Antibody Fv variants against a bacterial four helix bundle protein

The site on this bacterial four helix bundle protein posed a problem of mixed chemistry. Its largely helical surface set basic and acidic side chains among small hydroxyl groups and hydrophobic residues. A binder had to cover the nonpolar parts while offering partners to the polar groups it took away from water.

Target sequence: MIKTNSQLSTVHSQLNKGPLWTKSFAFALRVVKLAKYLQEEKREFVLSKQVLRSGTAIGALVREAEHAQSKADFISKMSIALKEANETDYWLDLLHQSGYLTQESYHSIHPDMQELLKLLVAIVKTSRESLHAK

Starting Fv: VH: EVQLVQSGAEVKKPGESLKISCKGSGYNFATYEVGWVRQMPGKGLEWMGMILPVAGTTRYSPSFQGQVTISADKSITTAYLQWSSLKASDTAMYYCARLLDDFGQIGFDPWGQGTLVTVSS VL: DIVMTQTPLSSPVTLGQPASISCRSSQSLQLSDGDNRLSWLQQRPGQPPRLLIYKASTRFSGVPDRFSGSGAGTDFTLKISRVEAEDVGVYYCMQSYQRPYTFGGGTKVEIK

Backbone model:
């Protein structure tokens, strides 16, 4: 028996109403600007591509999860998004510590990264708890 | 091409509320900070605060915290500056301006044409 | 708050002659990468401000090359090599190093 409409509506409601959709897209736009800055002003072409890929993948996976076929599929996509968020946090730290990203710019974008990490952890936890309560 | 167009001049009495607008066009409105700047008659420029529309994030100068509200509506590419209770000392020209680059850190461009607010009894 | 101090308050100049405007900040505006978060704005009579220079010395698009910026840290200068009638107005320096962003008091450039 497939999940009830109520369970599926709850999953879609979290994505459509939540800050995750909005903030993951806003973050992706910031990462695009970051990559452009690194390439054009710092002439950095390797790490910039890495942070671009991982930082934009978060929002892409959030949008894929809107069409998840099950709660398990939703959790899988959100877990991958969380992995991409952790990878992006690493690239930002590396860019900062290597001198490509100023301390001021790092402190500007780092809170955005931490907020996404908190949201993704919470959503994965809540969704797993909901699945097991069945 | 890239423009910020502000609402028209306002004449108000102390204690009245007011909401003025700043409509952006020719660029992706949601992804750039919009700042508000006050210019009192015959005086210089003062940064009041900003909003990043995509995230809804606001930041205020300490001098203006609690005195005004900054908001935006992405669907109509418009930012707002709002007072709940105007004072005569709020008489000034108010500009909105776009902060160009998050990381390259270019200053404000463009600026709106300004909204003159006159508060008198 | 970072205090920005401009001198002179007024700069009357003869057409075709140079003008020089000084801006001093109460703390360094230089980032860890060496860039300075200092901009210059022009406000012509009855008009909104207009960006001229950013990063202390980079001319914004469409700004004539008679405008040049220099300086670093706490001391900055805007120069107009040959003042034209359209250059009349008030010039402001502005720091974007940290919020709240702050402006100098302005320098009025006028034709003698």
């Amino acid at each position: 028996m497939i999940k009830t409409n109520s369970q599926l509506s709850t999953v879609h409601s979290q994505l459509n109403k939540g800050p995750l959709w909005t903030k993951s897209f806003a973050f992706a736009l910031r990462v695009v600007k970051l990559a452009k800055y690194l390439q054009e002003e710092k002439r950095e072409f390797v790490l910039s591509k890495q942070v671009l890929r991982s930082g934009t993948a978060i929002g892409a996976l959030v949008r894929e999860a809107e069409h998840a076929q099950s709660k398990a599929d939703f959790i899988s996509k959100m877990s991958i998004a969380l992995k991409e968020a952790n990878e992006t946090d690493y690239w930002l730290d590396l860019l900062h510590q290597s001198g490509y990203l100023t301390q001021e710019s790092y402190h500007s974008i780092h809170p955005d990264m931490q907020e996404l990490l908190k949201l993704l952890v919470a959503i994965v936890k809540t969704s797993r708890e909901s699945l097991h309560a069945k | 091409e890239v423009q910020l167009v502000q609402s028209g001049a306002e004449v108000k009495k102390p204690g009245e509320s007011l909401k003025i607008s700043c409509k952006g066009s020719g660029y992706n409105f949601a992804t750039y900070e919009v700042g508000w700047v006050r210019q009192m008659p015959g005086k210089g420029l003062e940064w009041m605060g900003m909003i990043l529309p995509v995230a809804g994030t606001t930041r205020y100068s300490p001098s203006f915290q609690g005195q005004v509200t900054i908001s935006a509506d992405k669907s109509i590419t418009t930012a707002y500056l709002q007072w709940s209770s105007l004072k005569a000392s709020d008489t000034a020209m108010y500009y909105c301006a776009r902060l160009l680059d998050d990381f390259g850190q270019i200053g404000f461009d463009p600026w709106g044409q300004g909204t003159l607010v006159t508060v008198s009894s | 708050d970072i205090v920005m101090t401009q001198t002179p308050l007024s700069s009357p100049v003869t057409l075709g002659q140079p003008a020089s405007i000084s801006c001093r900040s109460s703390q360094s505006l230089q980032l860890s990468d060496g860039d300075n978060r200092l901009s210059w704005l022009q406000q012509r009579p009855g008009q909104p401000p207009r960006l001229l220079i950013y990063k202390a010395s980079t001319r914004f698009s469409g700004v004539p090359d008679r405008f040049s910026g220099s300086g670093a840290g706490t001391d900055f200068t805007l120069k107009i090599s040959r003042v034209e009638a359209e250059d009349v107005g008030v010039y402001y320096c502005m720091q974007s190093y940290q919020r709240p962003y702050t402006f100098g008091g302005g320098t009025k450039v006028e034709i003698k």

All structures and binding effects here were computed and would need experiments to confirm them. HC and LC denote the binder's heavy and light chains, each numbered sequentially. The starting design, which had no reliably modelled binding mode, served as the first lead.

Candidate 1, with HC Val54Gln, HC Gly104Lys and LC Asp33Tyr, was predicted to be detrimental to binding relative to the start. The swaps added polar groups to CDR-H2 and CDR-H3 and took an acid from CDR-L1. Neither design could be placed confidently on the target, so contacts offered no explanation.

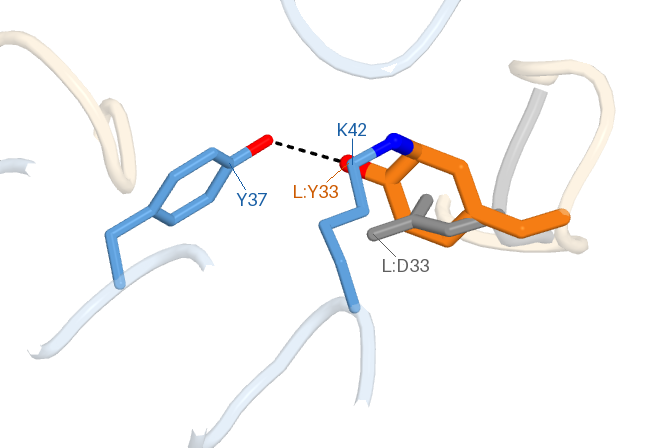
LC Asp33Tyr near target Tyr37 and Lys42, with the old binder laid onto the new pose; in close-ups the old side chain is gray, the new one orange and target residues blue. Each close-up shows one of several predicted models, with close polar atoms joined by dashes; the description keeps to bonds found in a majority of the models.

Candidate 2 combined HC Val54Leu, Ala55Glu and Phe103Tyr, which worsened predicted binding. CDR-H2 gained bulk and a charge, and a CDR-H3 ring gained a hydroxyl. The placement stayed uncertain, and no single swap could be blamed.

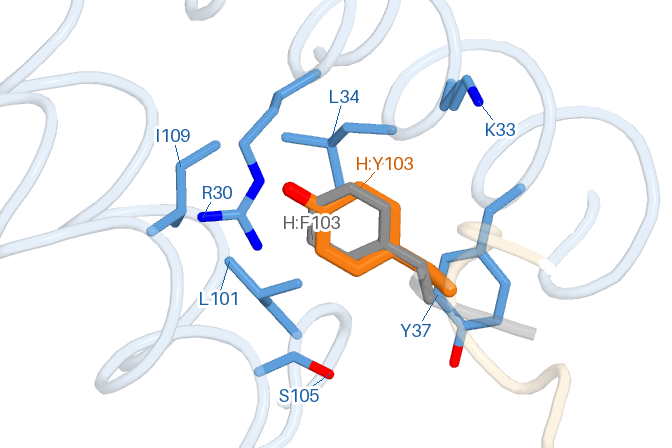
HC Phe103Tyr among target residues including Lys33, Leu34, Tyr37 and Ile109.

For candidate 3, the computed outcome of LC Arg37Tyr was a gain in binding. The Fv now settled into a defined pose, with the new CDR-L1 ring resting against target Thr102. A flat, neutral ring probably covered that small side chain better than a flexible cation could. This became the current lead.

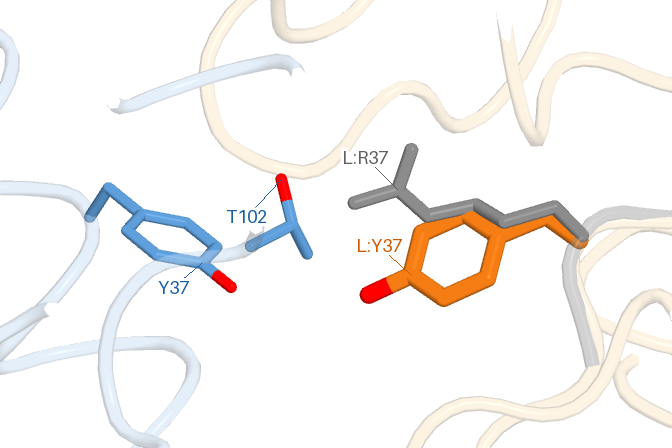
LC Arg37Tyr near target Tyr37 and Thr102, with the old binder laid onto the new pose.

Candidate 4, the variant with HC Gly56Ser, LC Leu31Thr and LC Tyr37Arg, was dropped for weaker predicted binding. LC Arg37 exchanged packing on target Thr102 for a hydrogen bond to target Ser105. LC Thr31 kept the leucine's contact with target Thr102 and added target Glu104, while HC position 56 still had no steady partner. The pose shifted, separating HC Leu52 from target Arg30 and breaking the hydrogen bonds from HC Gln105 to target Thr102 and Ser105. The new contacts apparently did not compensate.

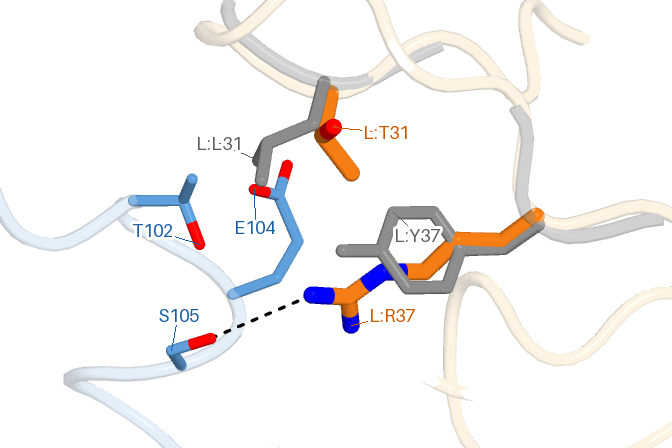
LC Tyr37Arg and Leu31Thr near target Thr102, Glu104 and Ser105, with the old binder laid onto the new pose.

Applied to the current lead as candidate 5, HC Asp102Tyr was predicted to be strongly detrimental. The CDR-H3 aspartate had formed salt bridges with target Arg30 and Lys33, and with tyrosine no reliable pose remained. This basic patch seemed to need a compact acid that a neutral ring could not replace.

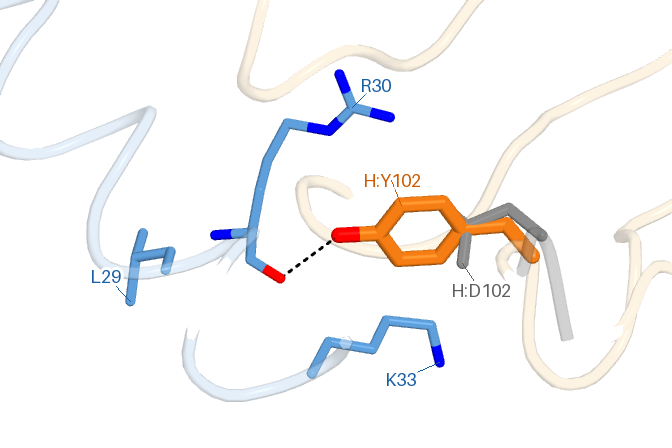
HC Asp102Tyr near target Leu29, Arg30 and Lys33.

Candidate 6, HC Glu33Trp, was computed to be beneficial relative to the current lead. The CDR-H1 glutamate had no steady target contact, and the indole only grazed target Arg30 and Ser108. Hydrogen bonds appeared elsewhere, from HC Thr31 to target Lys33, HC Asp102 to target Ser108 and LC Tyr101 to target Glu104. The tryptophan may therefore have helped seat the surrounding loops. It was carried forward.

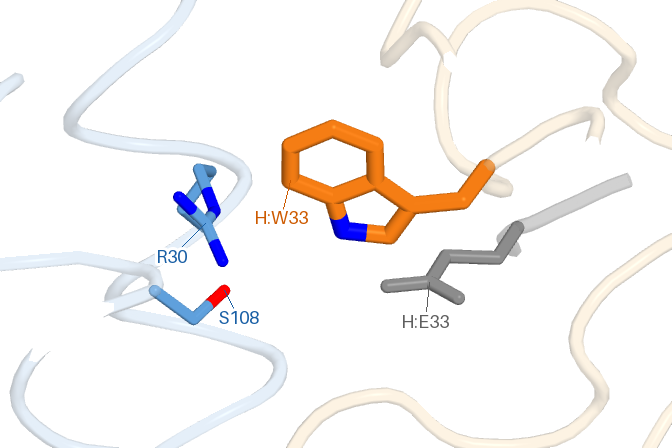
HC Glu33Trp near target Arg30 and Ser108.

Candidate 7 combined HC Gly56Ser, HC Leu99Phe and LC Leu31Val, which improved predicted binding. The smaller LC valine lay against target Thr102 as leucine had, although HC Gln105 lost its packing there. Neither HC position, in CDR-H2 and CDR-H3 respectively, held the target steadily before or after, so the contacts did not explain the gain. All three swaps entered the current lead.

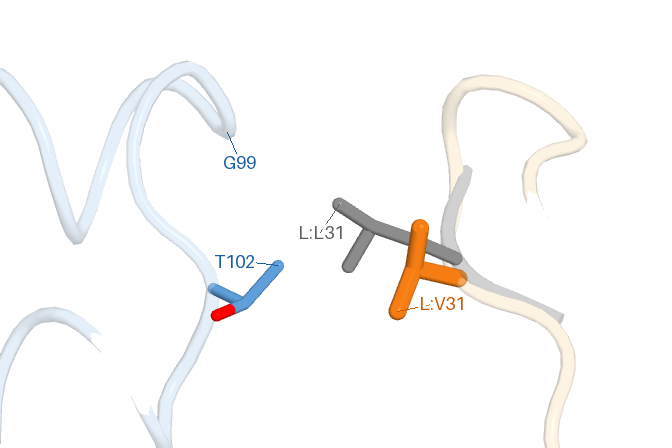
LC Leu31Val near target Gly99 and Thr102.

For candidate 8, the modelled outcome of HC Leu52Gln, Val54Phe and Gln105Ser was a large loss of binding. HC Leu52 had packed against target Arg30 and HC Val54 against target Ala26, while HC Gln105 had hydrogen-bonded to target Thr102 and Ser105. The variant had no dependable pose. Added polarity, added bulk or shortened reach could each have contributed.

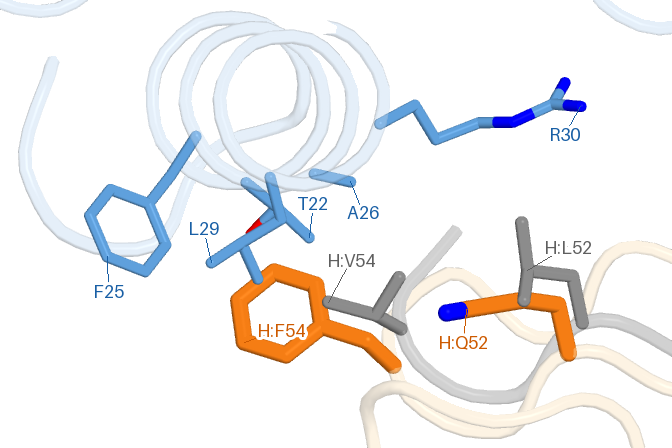
HC Val54Phe and Leu52Gln near target Thr22, Phe25, Ala26, Leu29 and Arg30.

Candidate 9, the HC Ser56Gly variant, was dropped for far weaker predicted binding. The serine had no lasting target contact, yet without it the placement became uncertain. Glycine may have left CDR-H2 too flexible. This isolated reversal suggested that serine had contributed to candidate 7, although it had not rescued candidate 4.

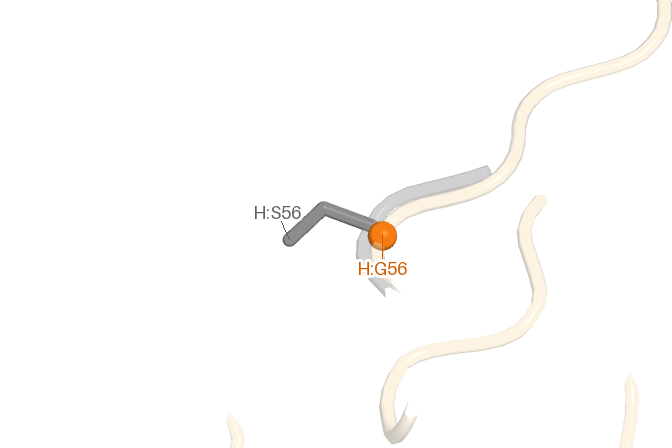
HC Ser56Gly, with the variant laid onto the earlier pose and no target residue close enough to draw.

Applied as candidate 10, LC Asp33Tyr was predicted to harm binding severely. The CDR-L1 aspartate had formed a salt bridge with target Lys42, and the variant could not be placed with confidence. Either the lost charge or the larger side chain might have been responsible.

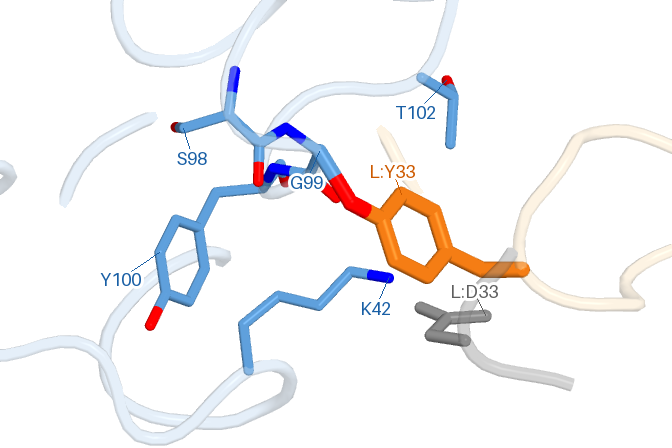
LC Asp33Tyr near target Lys42, Ser98, Gly99, Tyr100 and Thr102.

Candidate 11, with HC Thr31Ser, Trp33Tyr and Thr57Tyr, was expected to bind far worse than the current lead. In a shifted pose, HC Ser31 gave up the threonine's hydrogen bonding to target Lys33 for target Lys42 and Gly99. HC Tyr33 bonded to the backbone of target Glu41, and HC Tyr57 lay against target Arg43, where their predecessors had only brushed other parts of the site. HC Leu52 and Val54 lost their packing, suggesting that the new contacts came at the cost of a better fit.

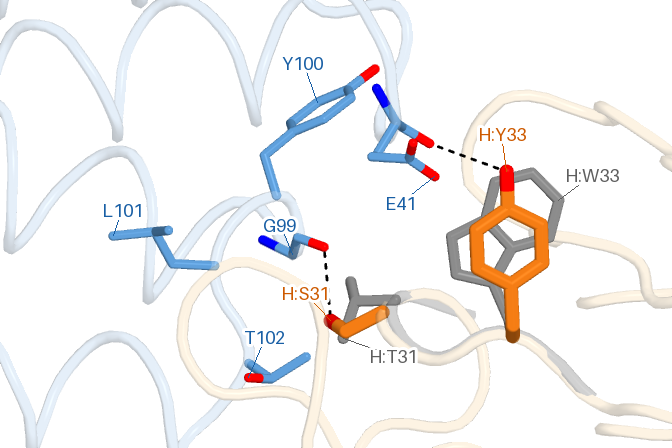
HC Thr31Ser and Trp33Tyr near target Glu41 and Gly99 through Thr102, with the old binder laid onto the new pose.

Candidate 12 carried LC Tyr37Arg alone, which greatly worsened predicted binding. Arginine again traded packing on target Thr102 for a hydrogen bond to target Ser105. HC Val54 gained packing on target Phe25 and Leu29, but hydrogen bonds were lost from HC Thr31 to target Lys33, the HC Phe103 backbone to target Ser105 and HC Gln105 to target Thr102. The arginine plausibly competed with CDR-H3 for the same patch.

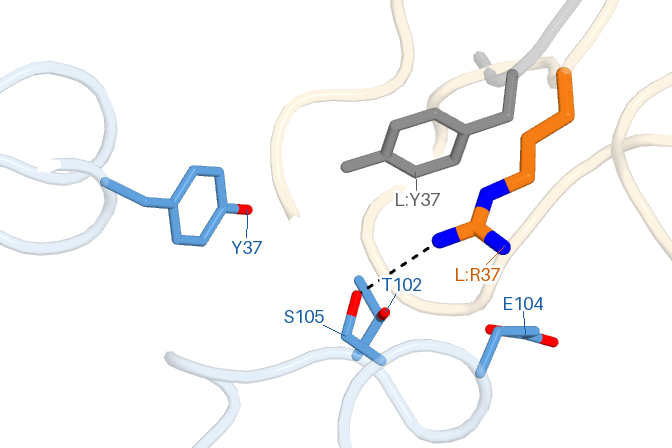
LC Tyr37Arg near target Tyr37, Thr102, Glu104 and Ser105.

For candidate 13, the computed outcome of LC Asp33Asn was a large loss of binding. Asparagine kept roughly the aspartate's shape but could not form its salt bridge to target Lys42, and no trustworthy pose emerged. Together with candidate 10, this pointed to charge as the important property.

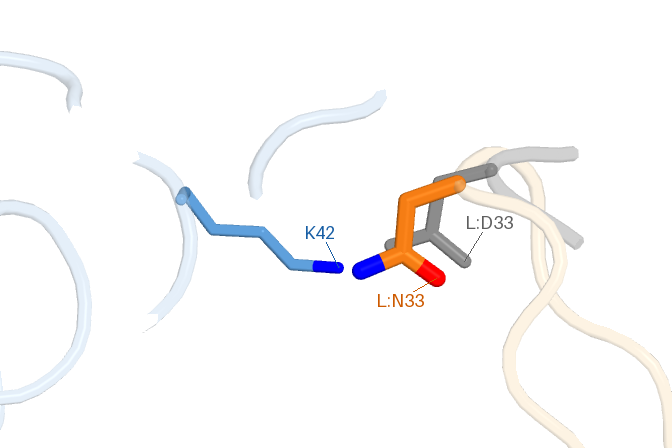
LC Asp33Asn near target Lys42, with the variant laid onto the earlier pose.

Candidate 14, the HC Tyr32Arg variant, was dropped because it was modelled to bind far worse. The CDR-H1 tyrosine had only skimmed target Lys33, yet arginine left the binding mode unresolved. Repulsion from that lysine or lost aromatic support within the loop could have been the cause.

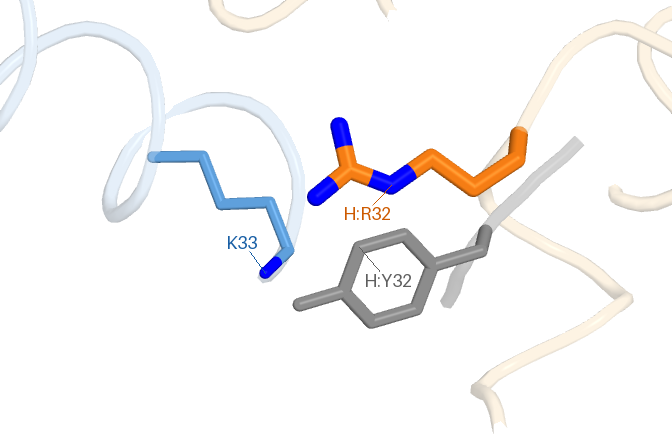
HC Tyr32Arg near target Lys33.

Applied as candidate 15, HC Trp33Ala was predicted to be highly detrimental. Alanine lost the indole's light touch on target Arg30 and Ser108. HC Thr31 also lost a hydrogen bond to target Lys33, and LC Val31 came away from target Thr102. As in candidate 6, the ring seemed to matter mainly by supporting other contacts.

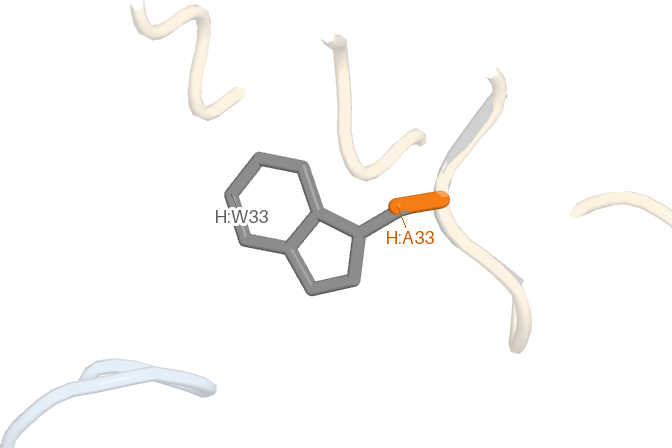
HC Trp33Ala, with the old binder laid onto the new pose and no target residue close enough to draw.

Candidate 16, LC Ser96Asp, was expected to bind much more weakly than the current lead. Both side chains at this CDR-L3 position made only marginal contact with target Glu104, but aspartate brought a like charge beside it. Repulsion may have disturbed the wider interface, where HC Thr31 lost a hydrogen bond to target Lys33.

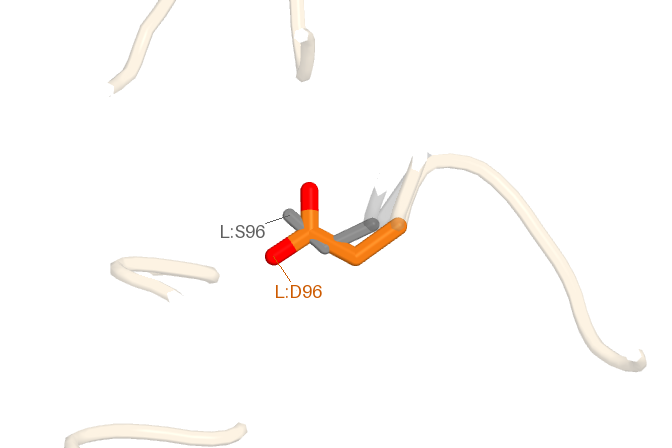
LC Ser96Asp, with no target residue close enough to draw.

Candidate 7 was the best design overall, carrying HC Glu33Trp, Gly56Ser and Leu99Phe with LC Leu31Val and Arg37Tyr. It was predicted to bind far better than the start, with moderate confidence in its modelled interface.

Final Fv: VH: EVQLVQSGAEVKKPGESLKISCKGSGYNFATYWVGWVRQMPGKGLEWMGMILPVASTTRYSPSFQGQVTISADKSITTAYLQWSSLKASDTAMYYCARFLDDFGQIGFDPWGQGTLVTVSS VL: DIVMTQTPLSSPVTLGQPASISCRSSQSLQVSDGDNYLSWLQQRPGQPPRLLIYKASTRFSGVPDRFSGSGAGTDFTLKISRVEAEDVGVYYCMQSYQRPYTFGGGTKVEIK

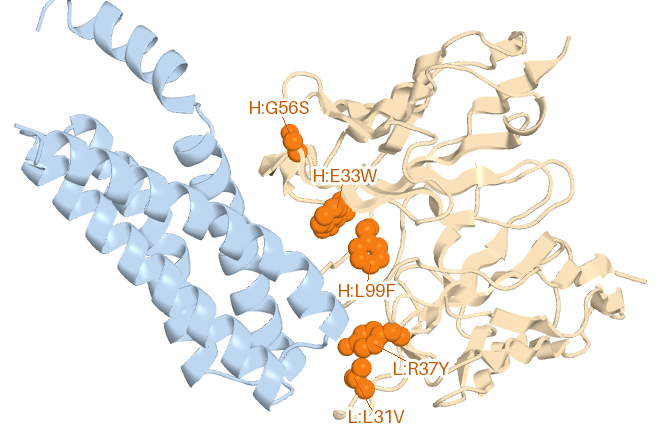
The whole final complex, with the target pale blue, the binder pale orange and side chains that differ from the start as orange spheres.

The predictions favored complementary charges around an aromatic contact, in which HC Phe103 lay against target Lys33, Leu34, Tyr37 and Ile109. Acids were preferred at HC position 102, facing target Arg30, and at LC position 33, which joined LC Asp35 on target Lys42. LC Lys55 and Arg99 paired with target Glu41 and Glu104, though neither was varied. Around target Thr102, the preferred design offered the ring of LC Tyr37, the small hydrophobe LC Val31 and the amide of HC Gln105. Aliphatic HC Leu52 and Val54 covered target Arg30 and Ala26, but were changed only in combinations.

The predictions also favored a large aromatic at HC position 33 and serine over glycine at HC position 56, despite little or no direct contact. They disfavored neutralizing HC Asp102 or LC Asp33, placing arginine at LC position 37 or HC position 32, and setting an acid at LC position 96 beside target Glu104.